Engineer: The target is a PIN domain-containing protein from Bacillota, with this sequence: MLDTNILISGMVFRGPERRLLDTIYHQRLTLVINSYIVEETKEVLQRKFPAHVPVFDRLLSLLKVEFTSMPSPASIAKIRPIIRDPQDAAILASAIEAQPDLFISGDLDLHTPEVGSLIKVLTTAEALKRLINKKFHCG

The starting minibinder is: NKEFKKLIDKLLKKIEEDESSLYKIAAKYMIELAAEDAKKKKITSFKEFKKLFKKYFKGDDLIEVIAQ

Here is the predicted structure of the unmutated complex.
């Protein structure tokens, strides 16, 4: 599962996030996403990079996507004591319920010991190291 | 328009040189969007056509192809 900032950075800028999205595409990996992440990504794109809103729709059509349900209010309530920002709490609750193989975020609020006790959060660089080693098995 | 098509073909050729499959798809889609916008604005001047495409590809290596 990827947070909104990784999706936007990969679409708009050259860098490790673009390389991560391209690796997901080539390896036929499944992107786990829900309506919260989709709508937040579109909102940011409409404000900052409006020409990329339709590109995001195209990106989702090209990737292997698994849509998951929104997190329950009870799950969000469990997260609120350690994540005060409602958006971050919703993203974290979504990741915990979905049980993705990798949860990737650059948000410092998600890289705390408290969050780490609930789910492992990877940086983009950490995720790339794991995925690229699989792509170059014998090399 | 012949000059419009020639610019688009140059951009497509340059795009195919990139190693990223997702970038190629995204850049081709940006070309489609810019061309549709040019149609809606009824742009008939090649100078205005290039100006519109420069706005779409600001910050991208493809701007060098458009500027030629």
């Amino acid at each position: 599962m990827l947070d909104t900032n990784i999706l936007i950075s990969g679409m708009v800028f050259r860098g490790p996030e673009r390389r991560l999205l391209d690796t997901i595409y080539h390896q036929r990996l499944t992107l786990v996403i829900n309506s919260y992440i989709v709508e937040e990504t579109k909102e940011v794109l409409q404000r900052k990079f409006p020409a990329h809103v339709p590109v995001f729709d195209r990106l989702l059509s090209l990737l292997k996507v698994e849509f998951t349900s929104m997190p329950s209010p009870a799950s969000i309530a469990k997260i609120r004591p350690i994540i005060r920002d409602p958006q971050d709490a919703a993203i974290l609750a979504s990741a915990i319920e979905a049980q993705p193989d990798l949860f990737i975020s650059g948000d410092l609020d998600l890289h705390t010991p408290e969050v780490g006790s609930l789910i492992k959060v990877l940086t983009t660089a950490e995720a790339l190291k794991r995925l690229i080693n699989k792509k170059f098995h014998c090399g | 328009n012949k000059e419009f098509k020639k610019l688009i073909d140059k951009l497509l050729k340059k795009i195919e040189e990139d190693e990223s499959s997702l970038y190629k798809i995204a850049a081709k889609y940006m070309i489609e969007l810019a061309a549709e916008d040019a149609k809606k604005k009824k742009i008939t001047s090649f100078k205005e056509f290039k100006k519109l495409f420069k706005k779409y590809f600001k910050g991208d290596d493809l701007i060098e192809v458009i500027a030629q």

Analyst: All structures here are models, so every effect on binding is a prediction rather than a measurement.

Engineer: The first mutant combines S21L, L22I and L33A in the binder's second helix. S21 hydrogen-bonds to the target's D22 and H26, L22 lies against its L21, Y25, L59 and L62, and L33 rests on its P54. What happens?

Analyst: Predicted affinity is about the same, so the starting design remains our template, the best so far. The binder shifts position, with I22 now against the target's R18, L21 and D22. The bond to H26 and the contact with P54 disappear. The new placement may compensate for those losses.

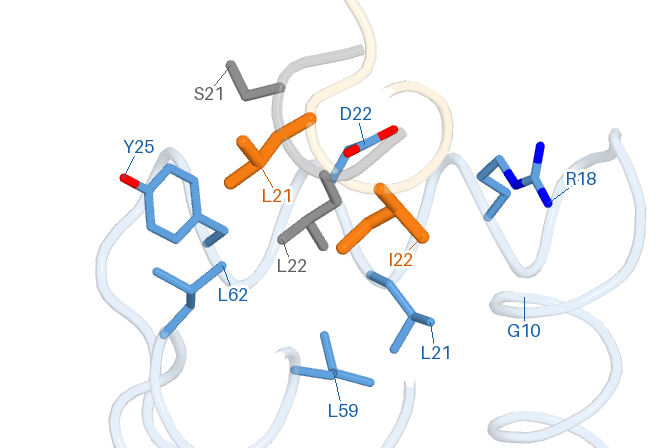
Binder mutations L22I and S21L are shown near the target's L21, D22 and Y25, with old side chains gray, new ones orange and target residues blue. In every panel, a dashed line is a polar contact in that particular model; the text goes by what most predictions agree on, which may be fewer bonds.

Engineer: What about M30Y? That methionine sits against the target's A51 and V55.

Analyst: It is a poorer predicted binder, and we discard it. The model cannot place it reliably, so any explanation is tentative, but a rigid ring with a hydroxyl may fit poorly against these small nonpolar residues.

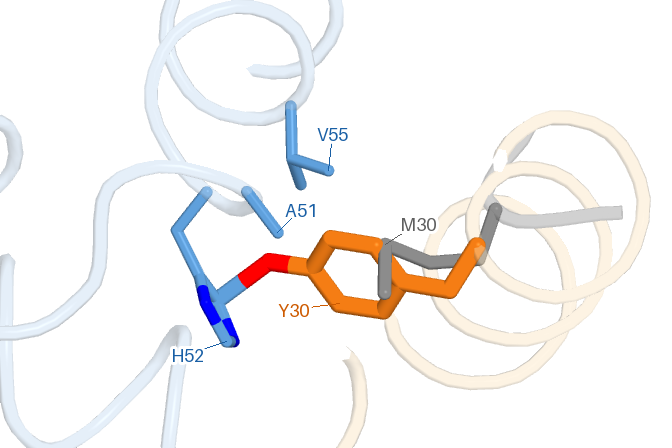
Binder mutation M30Y is shown with the target's A51, H52 and V55.

Engineer: And L22Y alone, replacing the leucine that meets the target's L21, Y25, L59 and L62?

Analyst: Little change in affinity is expected, and the template stays. The mutant's position on the target is uncertain, so this is weak evidence that tyrosine fits.

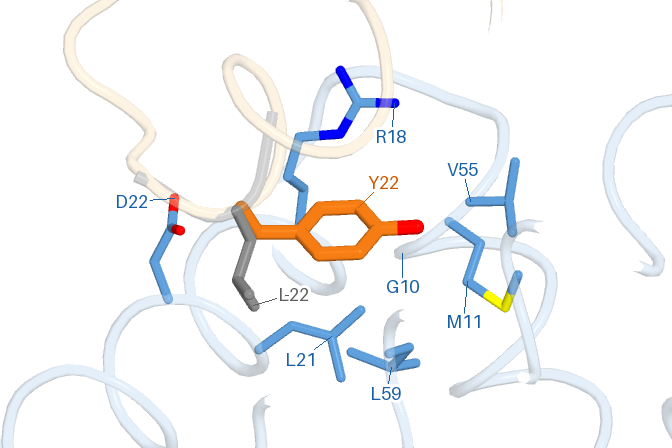
Binder mutation L22Y is shown near the target's L21, D22 and L59.

Engineer: Suppose L22H replaces that same leucine, along with S20K. The loop serine hydrogen-bonds to the target's D22.

Analyst: The pair is expected to reduce affinity and is dropped. No dependable binding arrangement emerges. A polar histidine may be unwelcome among the target's leucines, but the lysine could also be responsible.

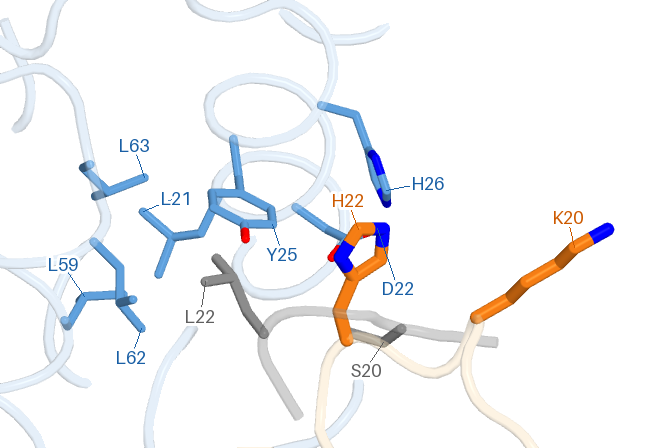
Binder mutations L22H and S20K are overlaid on the earlier design's pose, near the target's D22, Y25 and L62.

Engineer: What do S20Y, D60S and D61E do together? S20 has its bond to the target's D22, D60 has no lasting contact, and D61, in the fourth helix, forms a salt bridge with the target's R14.

Analyst: The modelled interface improves, and this becomes the template. Y20 spreads across the target's R18, R19 and D22, S60 grazes its V12, and E61 pairs with both R14 and R18. A ring can cover the nonpolar stems of arginines, and glutamate reaches farther than aspartate. Either could help, but their contributions aren't separated.

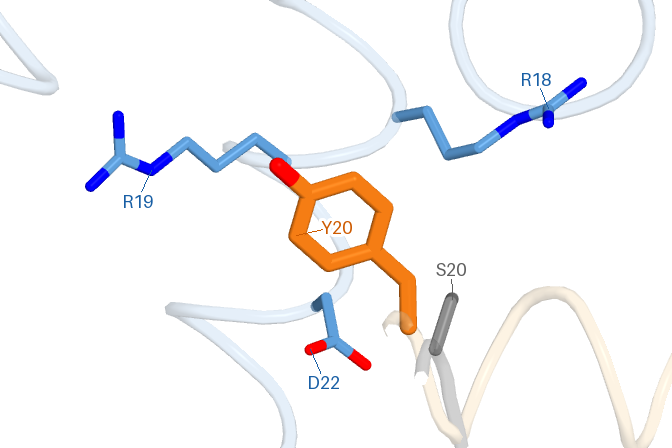
Binder mutation S20Y is shown with the target's R18, R19 and D22.

Engineer: Now A26F, in the second helix. The alanine only brushes the target's V55.

Analyst: That is predicted to stabilize the complex greatly, and we carry it forward. F26 settles against the target's V55 and L59, probably filling hydrophobic space that alanine leaves empty. Elsewhere, the binder's K58 gains a hydrogen bond to the backbone of the target's K48, while the binder's L22 loses contact with L59 and L62.

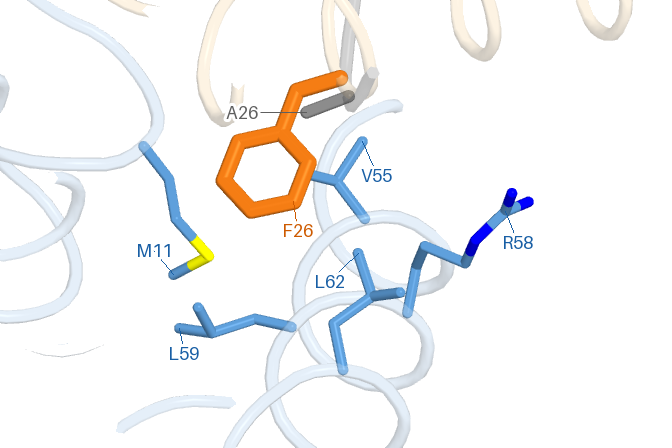
Binder mutation A26F is shown near the target's V55, R58 and L59.

Engineer: How about S21P with L33F? The serine bonds to the target's D22 through its backbone and also to H26, while the leucine touches P54.

Analyst: This is a far poorer predicted binder, so the template stands. P21 loses both bonds and hardly meets D22, while F33 still touches P54. Proline has neither a backbone NH nor a hydroxyl to donate a hydrogen bond, making it the likelier cause, though it isn't tested alone.

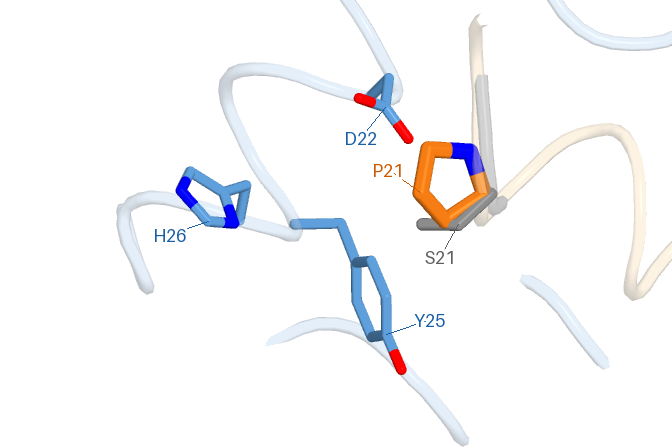
Binder mutation S21P is shown with the target's D22, Y25 and H26.

Engineer: Next are Y20R and E61D. The tyrosine covers the target's R18, R19 and D22, and the glutamate touches R14 and pairs with R18.

Analyst: A large reduction in affinity is expected, and neither is kept. The model finds no convincing placement. An arginine beside the target's own arginines could be repelled, and the shorter acid may contribute.

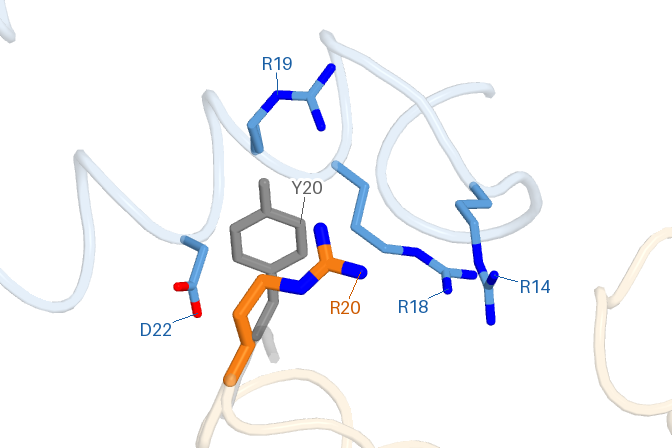
Binder mutation Y20R is shown with the target's R14, R18, R19 and D22.

Engineer: What if E61I replaces that glutamate at the target's R14 and R18, and K58Y replaces the loop lysine bonded to its K48 backbone?

Analyst: The modelled interface deteriorates sharply, so we keep the template. Y58 leans on the target's F49 without the hydrogen bond, and I61 only skims R14. Trading two polar interactions for nonpolar contact probably suits this charged area badly, though the cost can't be divided between the mutations.

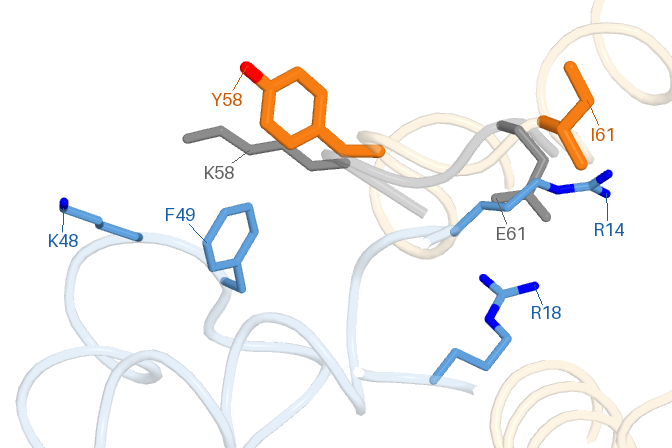
Binder mutations K58Y and E61I are shown with the target's R14, R18, K48 and F49.

Engineer: And Y29L? This second-helix tyrosine lies over the target's P54, V55 and R58.

Analyst: Predicted binding is essentially unchanged, and the mutation isn't adopted. L29 keeps V55 and R58 but lets go of P54, suggesting that the ring and hydroxyl are dispensable.

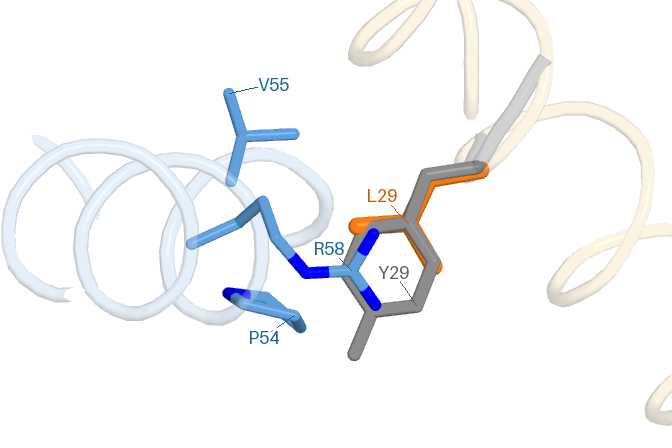
Binder mutation Y29L is shown with the target's P54, V55 and R58.

Engineer: What does Y23W do, where the tyrosine rests against the target's R18?

Analyst: It is expected to leave affinity about where it is, so Y23 stays. Tryptophan meets the same arginine, and the binder's M30 loses the target's A51. The larger ring apparently finds nothing more to grip.

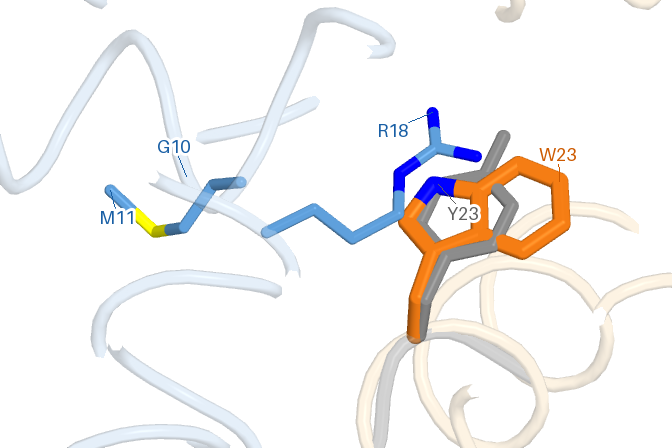
Binder mutation Y23W is shown near the target's M11 and R18.

Engineer: How about K5E, in the first helix? The lysine makes no regular contact with the target.

Analyst: The complex is predicted to be about equally stable, and the template is unchanged. Glutamate makes no regular contact either, so the charge reversal is probably too remote to matter.

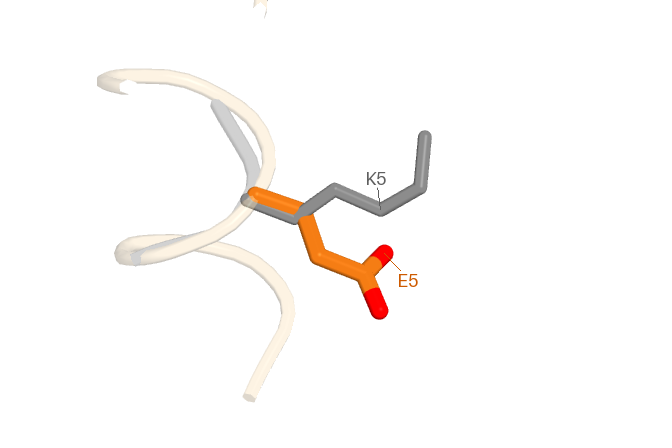
Binder mutation K5E is shown with no target residue close enough to draw.

Engineer: Take L22F, M30L and L33E together. L22 currently touches the target's L21, D22 and Y25, M30 its A51, H52 and V55, and L33 its P54.

Analyst: The combination is predicted to destabilize the complex severely and is set aside. Yet F22 adds the target's L59, L62 and L63, and both E33 and the binder's E32 form salt bridges with its R58. Contacts with A51 and P54 are lost. These changes don't readily explain so large a setback or single out a mutation.

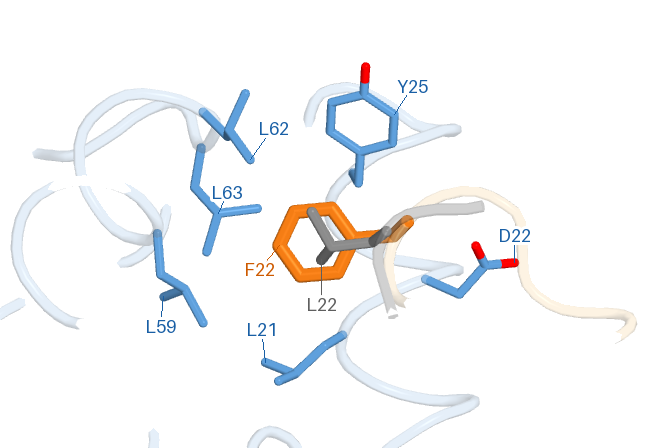
Binder mutation L22F is shown near the target's L21, Y25, L59, L62 and L63.

Engineer: What about Y20S with E61D? That restores the starting residues where tyrosine covers the target's R18, R19 and D22 and glutamate meets R14 and R18.

Analyst: This is a poorer predicted binder, so Y20 and E61 stay. S20 bonds to D22 but misses R19, and D61 still pairs with R18. The binder's K58 also loses its hydrogen bond. The larger residues may seat the binder better. This mutant fares less badly than Y20R with E61D, which suggests that arginine at 20 carries its own penalty.

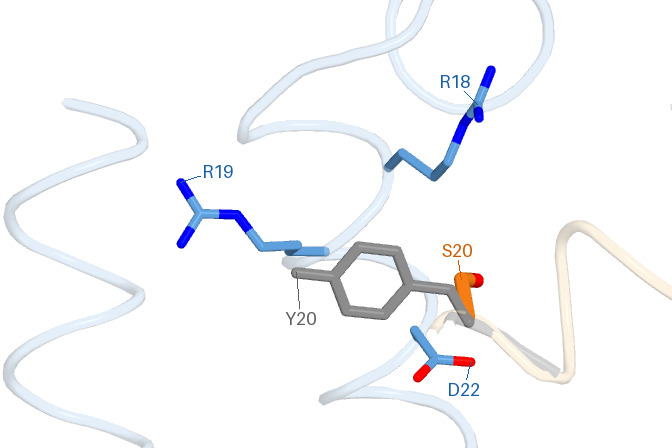
Binder mutation Y20S is shown with the target's R18, R19 and D22.

Engineer: Now M30L with K41R. The methionine touches the target's A51, H52 and V55, while the lysine, farther along the helix, has no persistent contact.

Analyst: These are expected to enhance affinity, and both enter the template. L30 keeps the same partners, R41 stays off the interface, and the binder's K58 gains contact with the target's F49. Leucine is less flexible than methionine and may be cheaper to hold in place, although an indirect effect of R41 can't be excluded.

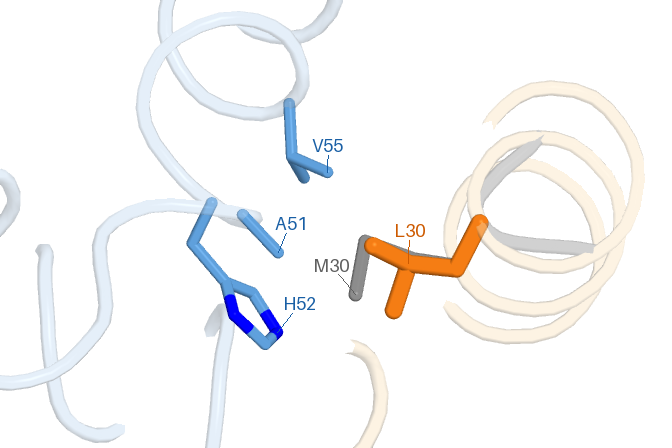
Binder mutation M30L is shown with the target's A51, H52 and V55.

Engineer: And Y20S with L30M? The tyrosine lies on the target's R18, R19 and D22, the leucine on its A51, H52 and V55.

Analyst: The modelled interface deteriorates, and both are rejected. S20 again misses R19, and M30 misses A51. The binder's F26 and Y29 also lose the target's M11 and V55, respectively. Looser packing at either mutated site could be the cause.

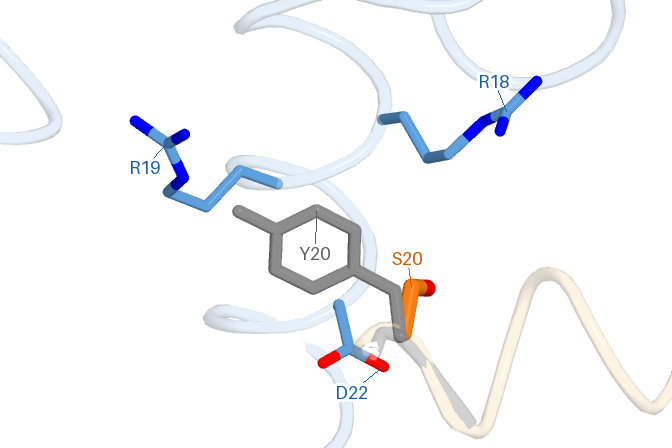
Binder mutation Y20S is shown beside the target's R18, R19 and D22.

Engineer: What if K5E and Y23W come together? K5 is away from the interface, and Y23 touches the target's R18.

Analyst: No appreciable change in affinity is predicted, so the template holds. E5 remains out of contact, W23 stays on R18, and the binder's F26 loses the target's M11. This agrees with their separate results.

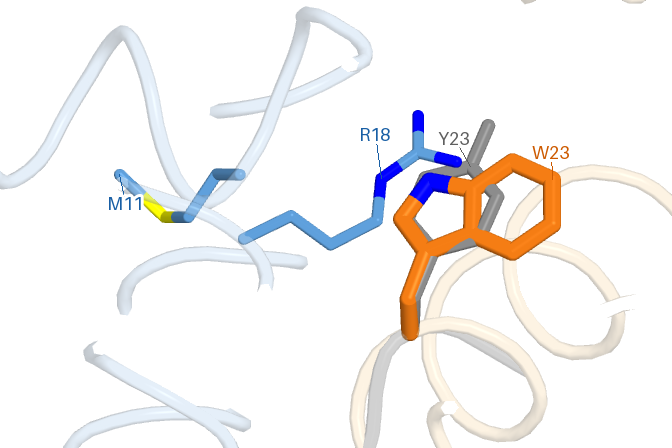
Binder mutation Y23W is shown with the target's M11 and R18.

Engineer: How does D18S fare with Y29L? The binder's loop residue D18 forms a salt bridge with the target's R18, and Y29 covers its P54, V55 and R58.

Analyst: The mutant is a better predicted binder and becomes the template. S18 has no stable contact, L29 keeps V55 and R58, and the binder's S21 gains the target's Y25. Since Y29L alone is neutral on an earlier template, D18S or the combination may be responsible. The contacts don't show why giving up a salt bridge would help.

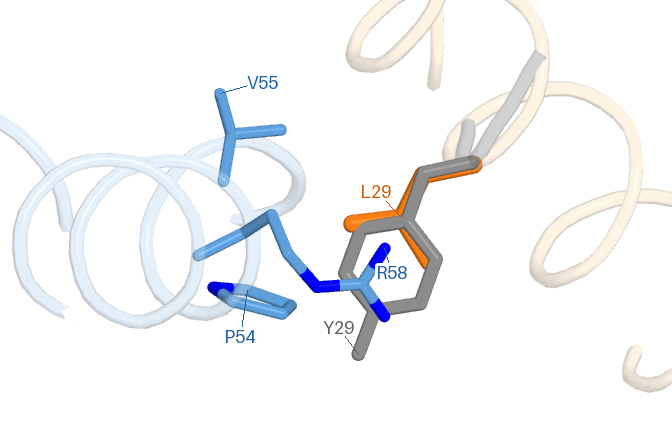
Binder mutation Y29L is shown beside the target's P54, V55 and R58.

Engineer: What about S21A with L30M? The serine touches the target's Y25 and bonds to its D22 and H26, while the leucine meets A51, H52 and V55.

Analyst: They are predicted to destabilize the complex, and neither is retained. A21 preserves the backbone bond to D22 but loses Y25 and H26, and M30 again misses A51. Either loss could matter. S21L is tolerated in the first mutant, with a shifted pose, so the hydroxyl may not be essential.

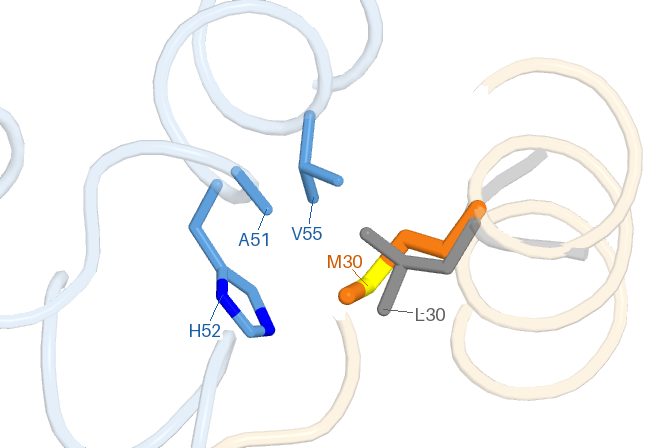
Binder mutation L30M is shown with the target's A51, H52 and V55.

Engineer: Which design is best overall?

Analyst: The one carrying D18S, S20Y, A26F, Y29L, M30L, K41R, D60S and D61E. It is a far better predicted binder than the start, with a confidently modelled interface: NKEFKKLIDKLLKKIEESEYSLYKIFAKLLIELAAEDAKKRKITSFKEFKKLFKKYFKGSELIEVIAQ

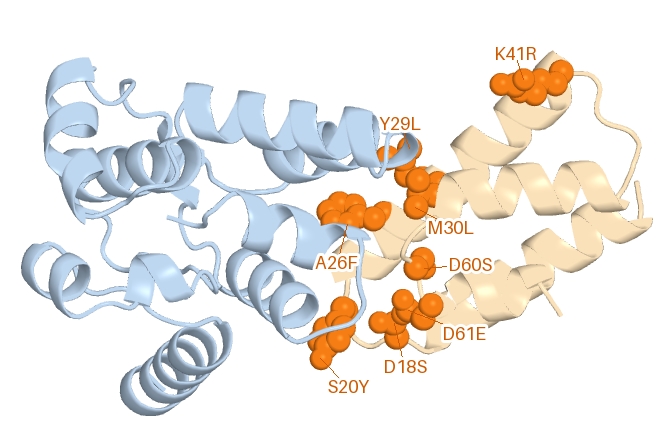
The final complex is shown with the target pale blue, the binder pale orange and side chains that differ from the start as orange spheres.

Engineer: So what does this target want from a binder?

Analyst: The predictions favor a hydrophobic face on the binder's second helix. The clearest gain is phenylalanine at 26, against the target's V55, R58 and L59. Around it, the best design has L22 and I25 on the target's L62, L30 on its A51, H52 and V55, and L33 on its P54. Binder position 29 accepts leucine or tyrosine, and 23 tyrosine or tryptophan.

On the polar side, they favor tyrosine at binder position 20 over the target's R18 and R19, serine at 21 bonding to its D22 and H26, lysine at 58 reaching its K48 backbone, and glutamate at 61 beside its R14 and R18.

They argue against tyrosine at 30 and arginine at 20. Proline at 21, histidine at 22, and replacing K58 and E61 with nonpolar residues also look unfavorable, though that evidence comes from combined mutations. Extra contacts and salt bridges do not by themselves make a better predicted binder.